Substitutions in a minibinder against the heme chaperone HemW

The target was the heme chaperone HemW from Peptoniphilaceae, possibly a single domain of it: MEKVGCYIHIPFCQKKCYYCDFCAYMNVENRVKPYIKNLIKEIKLYQERLNIEIDTIHIGGGTPSYVDAKYIEEIVNEIKKFKIEKIKEFTIECNPNFISKEKLAIYKDIGINRISLGVQSFDDEVLKEIGRNHTADIALKDIDMIRDAGFDNLSFDLMLNLPRQTYKSVKNELAMVKKISPEHISWYSLILEEGSRFYALDKKGQARLDGR

The starting binder had 94 residues: MKYSLEERQENRRRLREMLSDFSLENIIRVFSSLPDEIIDDPLMIDFFFELIRERLEKKLGGYEVRGGIAPSGLYMLEIKRKGSNTITLYFRRR

Modelled complex:
Amino acid sequence: MEKVGCYIHIPFCQKKCYYCDFCAYMNVENRVKPYIKNLIKEIKLYQERLNIEIDTIHIGGGTPSYVDAKYIEEIVNEIKKFKIEKIKEFTIECNPNFISKEKLAIYKDIGINRISLGVQSFDDEVLKEIGRNHTADIALKDIDMIRDAGFDNLSFDLMLNLPRQTYKSVKNELAMVKKISPEHISWYSLILEEGSRFYALDKKGQARLDGR
Amino acid sequence: MKYSLEERQENRRRLREMLSDFSLENIIRVFSSLPDEIIDDPLMIDFFFELIRERLEKKLGGYEVRGGIAPSGLYMLEIKRKGSNTITLYFRRR
Repeated sequence: MEKVGCYIHIPFCQKKCYYCDFCAYMNVENRVKPYIKNLIKEIKLYQERLNIEIDTIHIGGGTPSYVDAKYIEEIVNEIKKFKIEKIKEFTIECNPNFISKEKLAIYKDIGINRISLGVQSFDDEVLKEIGRNHTADIALKDIDMIRDAGFDNLSFDLMLNLPRQTYKSVKNELAMVKKISPEHISWYSLILEEGSRFYALDKKGQARLDGR
Repeated sequence: MKYSLEERQENRRRLREMLSDFSLENIIRVFSSLPDEIIDDPLMIDFFFELIRERLEKKLGGYEVRGGIAPSGLYMLEIKRKGSNTITLYFRRR
């Protein structure tokens, strides 16, 4: 029997990042419940059609931690009806400001064992320029909360080639990474996507991508 | 339009010069500032990945280096040092 990774897409954000074209929906909270209901129907259809064993689960998209943890629990309970002998890695993508002790407890209880945190930068001016609504201090407090909740597998999403970002700032971020000691770092080079707000600003000459 | 053999040879020389230092800091710096002629040419991206893999995995040892294309379509370079963090670099594919 072949072991398969399961990816669950939750396409909701509070606010669309200037550089992101992955998040399709903002400020549409009342669409969450119908989406989750339809996602569960889709999972049930795959259960009827596929004879597979799941060994990894990844919950991503916009900001999965933005939605109420009860919806994540509902999805996971449906996924657990597949054959699962041992989950190697069970990840949820989170953003700073959308984490709480209550959410983390639910995540832990349903078997999530890896947090991927969308820090993007530890430089507040860079965060402001890219349209993020958190600060480095908030990210650091959330990291402490994640570790206190007992998560031993933490990943940061960080970005390169951001406005105001310099080689010195990258070295400072690497020093911060060494201090915090996450298990994984995903470093993304900024991509100009035609549908993103940052692409539109760049075409108008209102944004500098390489920081000088 | 594809780059000529001469253009690729010059781009390879430039990339080797940029990577004269294989510290993690310099790899990240080079990665963040890759010129369009390298990003736009899959053969140059393959060369970039193999250059890093050759030095870290084959010469120095103690690393696992994996280059490829992520499910998102982004170019991906994963660098894993035994007993340390895993770092994955992502950049757009042309």

All structures and outcomes here were computed by a prediction model, and none was measured.

The first candidate carried L24Y+F31N+N85H. In the starting binder, L24 on the second helix rested on target L174, loop residue N85 touched target I185, and F31 had no steady partner. The candidate was a poorer predicted binder, and the model could not place it confidently. Tyrosine may have fitted badly beside L174, but any of the substitutions could have been responsible.

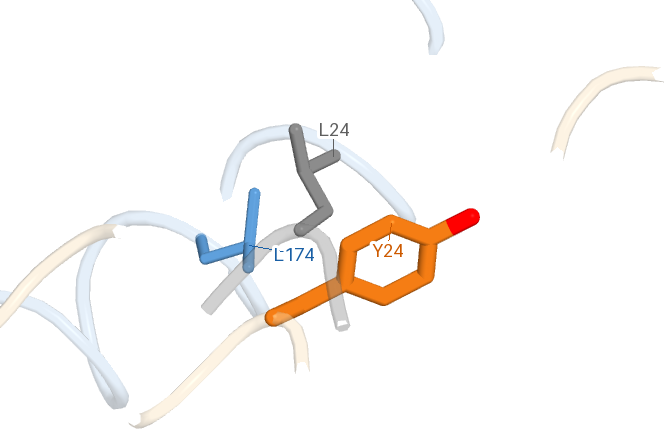
L24Y near target L174, laid onto the parent's pose, with the old side chain gray, the new one orange and the target blue. Only one of the repeated predictions is pictured each time, with dashes for its possible hydrogen bonds; the text goes by what most predictions agree on, which may be fewer bonds.

In L24F+T88K, the same leucine changed along with binder T88, which hydrogen-bonded to target H184 and paired its backbone with target I185 and W187. This was predicted to be harmful. No reliable pose emerged. Threonine suits an extended backbone, and a long, charged lysine may have supported that pairing less well.

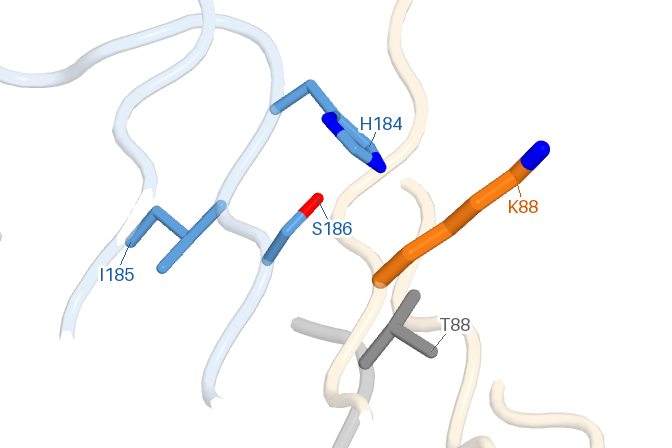
T88K beside target H184, I185 and S186.

E25Q+I28V altered two helical residues: E25 lay against target L174, and I28 against target L160 and W187. The candidate came out behind in the prediction, with its placement uncertain. Valine is one carbon smaller than isoleucine and perhaps covered the hydrophobic patch less fully, although the lost charge could also have mattered.

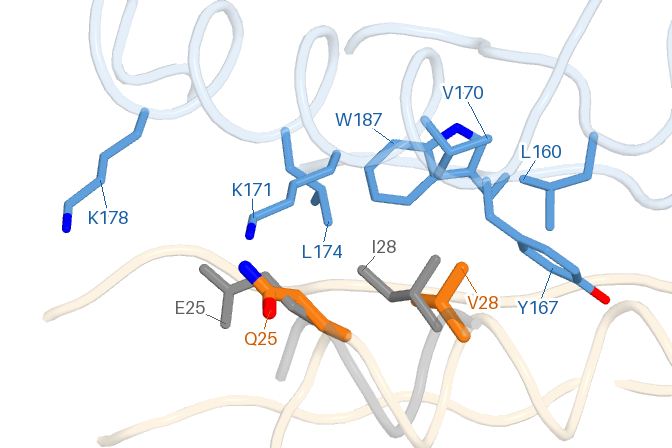
I28V and E25Q among target L160, Y167, L174 and W187.

Next came S32Y+T86Y. Binder S32 touched target L160 and made a backbone hydrogen bond to N161, while binder T86 paired with the backbone of target E183 and I185 and leaned on H184. The result was expected to be a weaker binder. It had no dependable pose, possibly because large rings did not fit where small side chains had been.

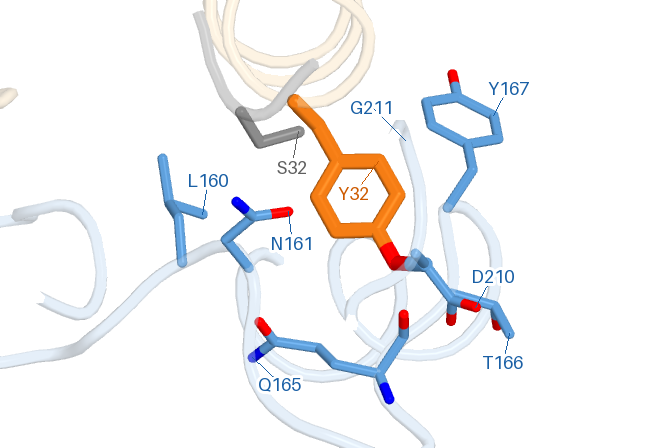
S32Y with target L160, N161, Q165 and Y167.

S32G+T88S trimmed the serine beside target L160 and the threonine bonded to target H184. The pair was predicted to be harmless but no improvement, and was not kept. The binder took a different pose, in which G32 retained the backbone bond to target N161 and S88 had no consistent partner. This suggested that the original arrangement was not the only one available.

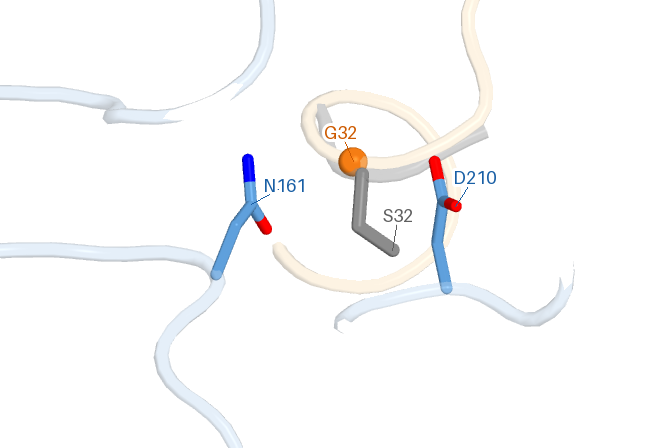
S32G near target N161 and D210, with the old binder laid onto the new pose.

E25P+R29E replaced helical residues that touched target L174 and Y167, respectively. By the model, this candidate was less likely to bind, and its position was unresolved. Proline lacks the amide hydrogen used in helical bonding and may have distorted the helix, though the charge reversal was not tested separately.

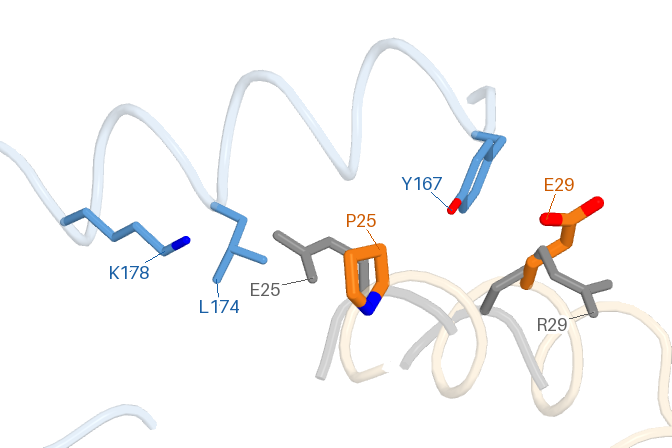
E25P and R29E on the parent's pose, near target Y167, L174 and K178.

S33Q+N85P changed a helical serine with no steady contact and the loop asparagine on target I185. The candidate came out ahead in the prediction and became the parent sequence. Q33 only grazed target N161, whereas P85 settled against target V177 and P182; binder I87 lost its contact with target W187. Proline plausibly offered a stiffer loop and a compact nonpolar surface, but neither substitution was tried alone.

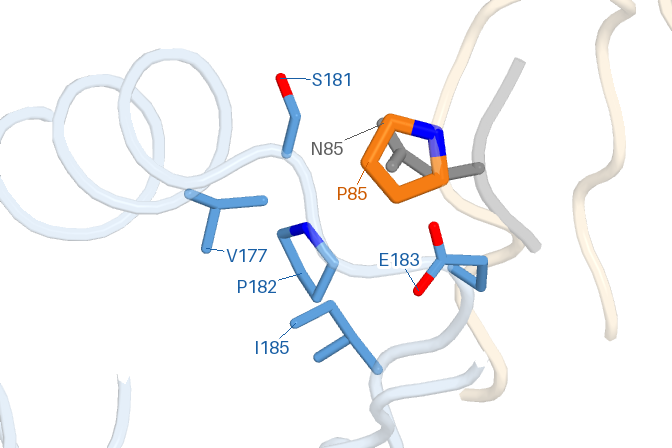
N85P with target V177, P182 and I185.

T86Y+I87F took in the threonine paired with target E183 and I185, and the neighboring isoleucine that lay on I185. It was expected to be a far weaker binder. No trustworthy pose remained. Adjacent aromatic rings may have crowded the backbone pairing; T86Y had now appeared in two setbacks, though never by itself.

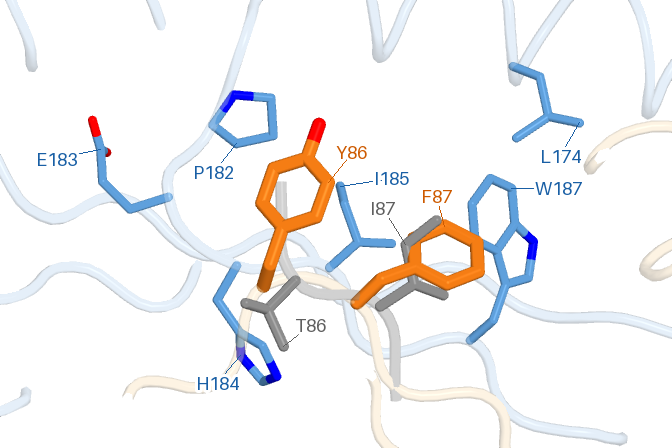
T86Y and I87F beside target E183, H184, I185 and W187.

The same loop received P85L+T86H+L89Y. P85 had touched target V177 and P182, T86 had paired with the target backbone, and L89 had rested on target W187. The combination was predicted to be very harmful, leaving the binder without a clear placement. Again, this stretch seemed to accommodate larger side chains poorly.

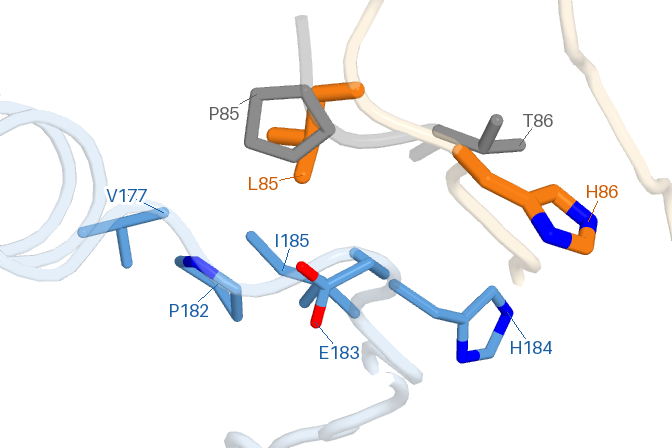
P85L and T86H near target V177, P182, H184 and I185.

R29F+I39R replaced the arginine on target Y167 and a third-helix isoleucine with no regular partner. This was a better predicted binder and became the parent sequence. F29 lay against target T166, R39 brushed target I191, and binder L24 made contact with target L174.

The pose also shifted. Binder M76 now sat on target S186 and Y188, and binder I87 had moved to target K88 and E89. The gain may have come from this rearrangement, since the new side chains' own contacts were modest.

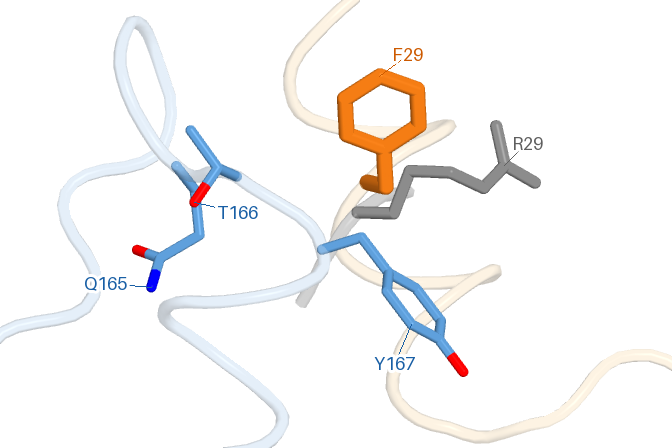
R29F near target Q165, T166 and Y167, with the old binder laid onto the new pose.

S32G+L60E+T88S followed. In the new parent sequence, S32 and T88 only skimmed target Q165 and H184, while L60 on the fourth helix pressed against target V177 and K178. The candidate was much less likely to bind, by the model, and could not be positioned reliably. A charged glutamate against nonpolar V177 was a plausible cause, even with a lysine nearby.

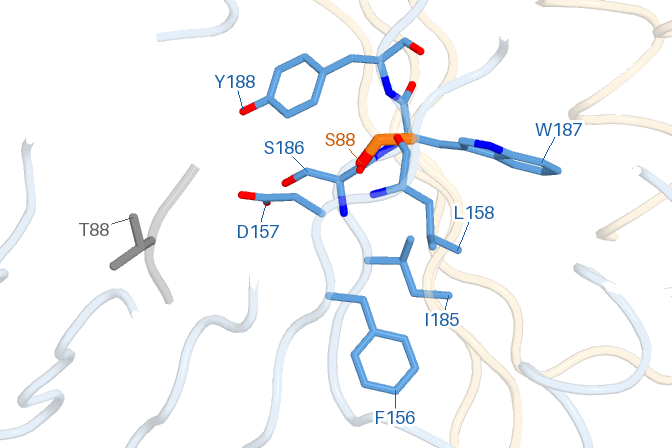
T88S on the parent's pose, with target I185, S186, W187 and Y188.

N26E+T88S changed the helical asparagine on target Y167 and the threonine at the edge of target H184. It came out level in the prediction, so the parent sequence stayed. E26 still lay on Y167, and S88 lightly touched target E89 and H184. Apparently neither site depended on its original side chain.

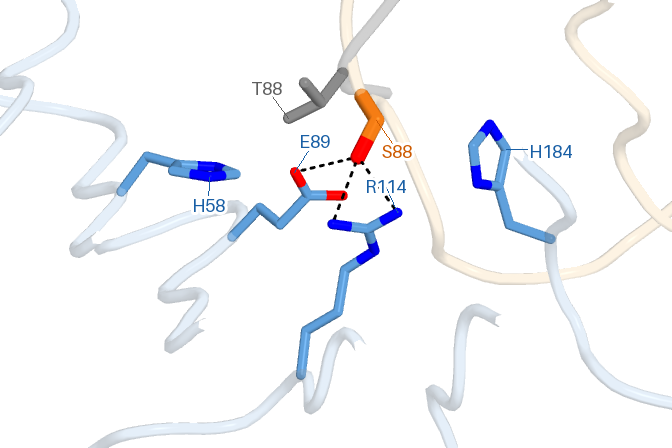
T88S with target H58, E89, R114 and H184.

R39Y+M76F+I87L spanned three regions. R39 grazed target I191, strand residue M76 covered target S186 and Y188, and I87 rested on target K88 and E89, with a backbone hydrogen bond to the latter. The candidate was a poorer predicted binder. Y39 and L87 had no steady contacts, and F76 kept only Y188. Binder Q33 gained a hydrogen bond to target N161, but binder R92 lost its salt bridge to target E193. The scattered losses probably outweighed that gain.

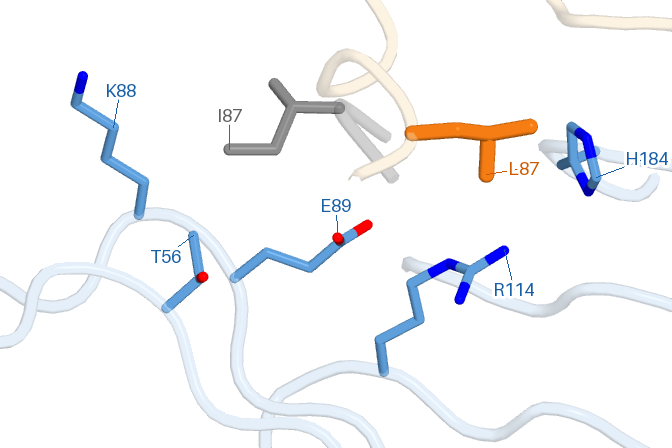
I87L near target T56, K88, E89 and H184.

N26E+S32G+T88S combined substitutions at the residue on target Y167 and those lightly touching target Q165 and H184. The set was predicted to be helpful and was carried forward as the parent sequence. E26 now just reached Y167, G32 brushed target L162 and P163, and S88 had no lasting contact.

Because N26E+T88S had made no difference to the same parent sequence, the comparison pointed to S32G in this background. Removing a side chain may have let the helix sit more comfortably against the target. Context evidently mattered, since S32G+T88S had brought no gain in the starting binder.

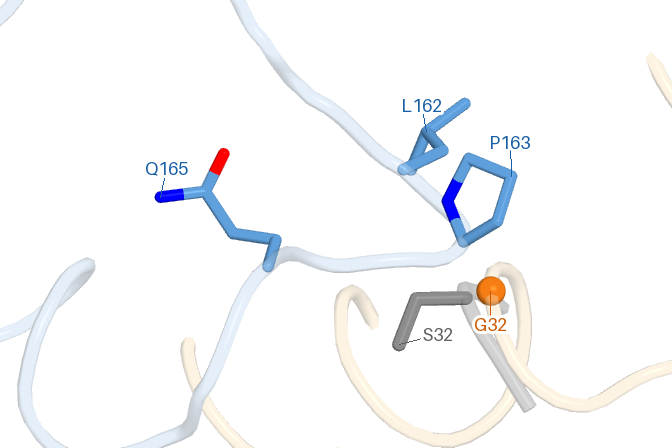
S32G beside target L162, P163 and Q165.

L56S+R94L replaced a fourth-helix leucine on target W187 and the terminal arginine, which formed a salt bridge with target E193. The candidate came out far behind in the prediction, with no convincing pose. Serine would cover tryptophan poorly and leucine cannot pair with a charge, so either loss, or both, could explain the result.

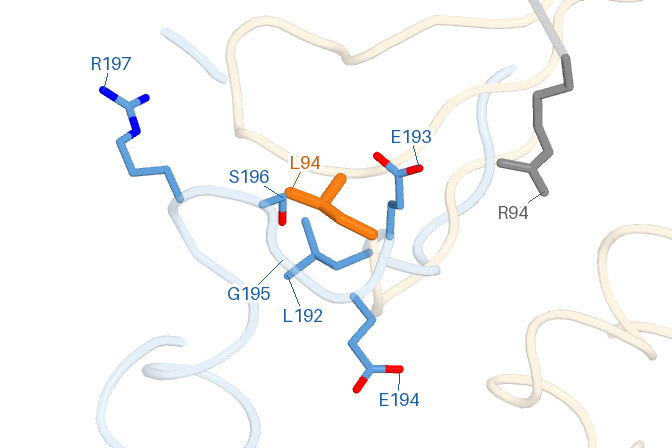
R94L on the parent's pose, near target L192, E193 and E194.

L74G+Y75L fell in the binder's second strand. L74 nestled among target L190, L192 and L209, while Y75 paired with the backbone of target S189 and I191 and lay across I191, L192 and E193. The candidate was expected to bind about as well and was not adopted.

In a shifted pose, G74 only skimmed target S189 and I191, while L75 kept the S189 pairing and reached target L160. Binder F31 moved from target L162 to L160, and binder I28 lost target L160 and Q165. New contacts from binder E25 to target L174 and from binder F29 to target T166 may have compensated.

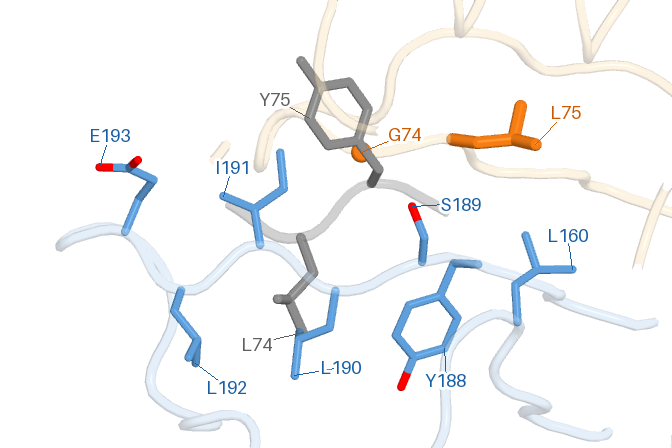
Y75L and L74G with target L160, S189, L190, I191 and L192.

S72N+L74R changed the loop serine hydrogen-bonded to target D21 and the leucine among target L190, L192 and L209. It was predicted to be harmless, without a gain, and the parent sequence was retained. N72 kept the D21 bond and added target F198, and binder L60 picked up target V177. R74 formed a salt bridge with D21, hydrogen-bonded to the L190 backbone and still lay along L190 and L192. Arginine's long stem and charged tip seemingly made up for the lost leucine.

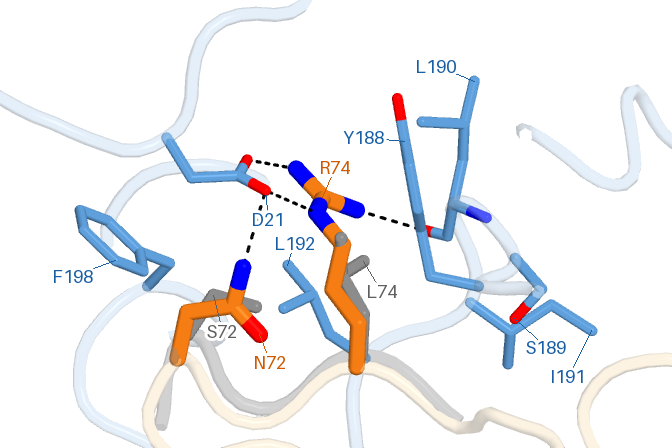
L74R and S72N near target D21, L190, L192 and F198.

The best design overall carried N26E+R29F+S32G+S33Q+I39R+N85P+T88S and was expected to be a far stronger binder than the start, with a confidently modelled interface: MKYSLEERQENRRRLREMLSDFSLEEIIFVFGQLPDEIRDDPLMIDFFFELIRERLEKKLGGYEVRGGIAPSGLYMLEIKRKGSPTISLYFRRR

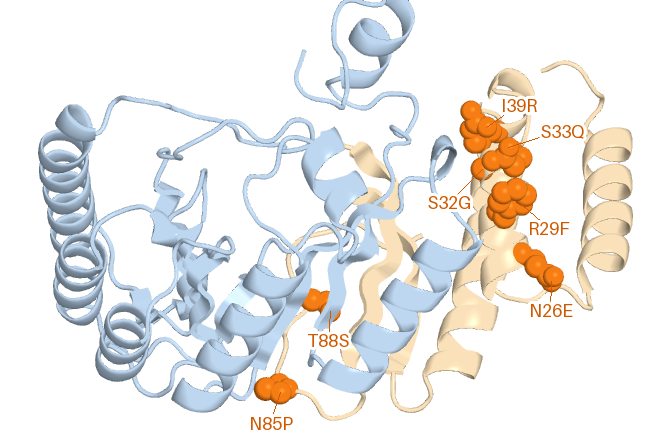
The final complex, with the target pale blue, the binder pale orange and side chains that differ from the start as orange spheres.

Taken together, the predictions favored a binder strand running along target residues 183 to 193, with backbone pairing from binder G73, Y75, L77, I79 and R81. Around it they favored nonpolar cover: binder L56, L77 and I79 on target W187, binder F31 and I45 on target I191, binder I28 on target L160 and V170, and binder M76 on target Y188. Complementary charges completed the interface, with binder R92 and R94 at target E193, binder R81 at target E183, and binder D40 at target K203. Many of these positions were never varied, so their roles rested on the modelled structure alone.

The predicted gains came with substitutions at the margins of this interface, including glycine at binder position 32, phenylalanine at 29 and proline at 85, each in combination with others. Binder positions 72, 74 and 75 tolerated change when other contacts appeared. The predictions disfavored combinations that put polar residues at binder L56 or L60, removed the charge of R94, introduced proline at 25, or placed aromatic rings at 24, 32, 86 or 87.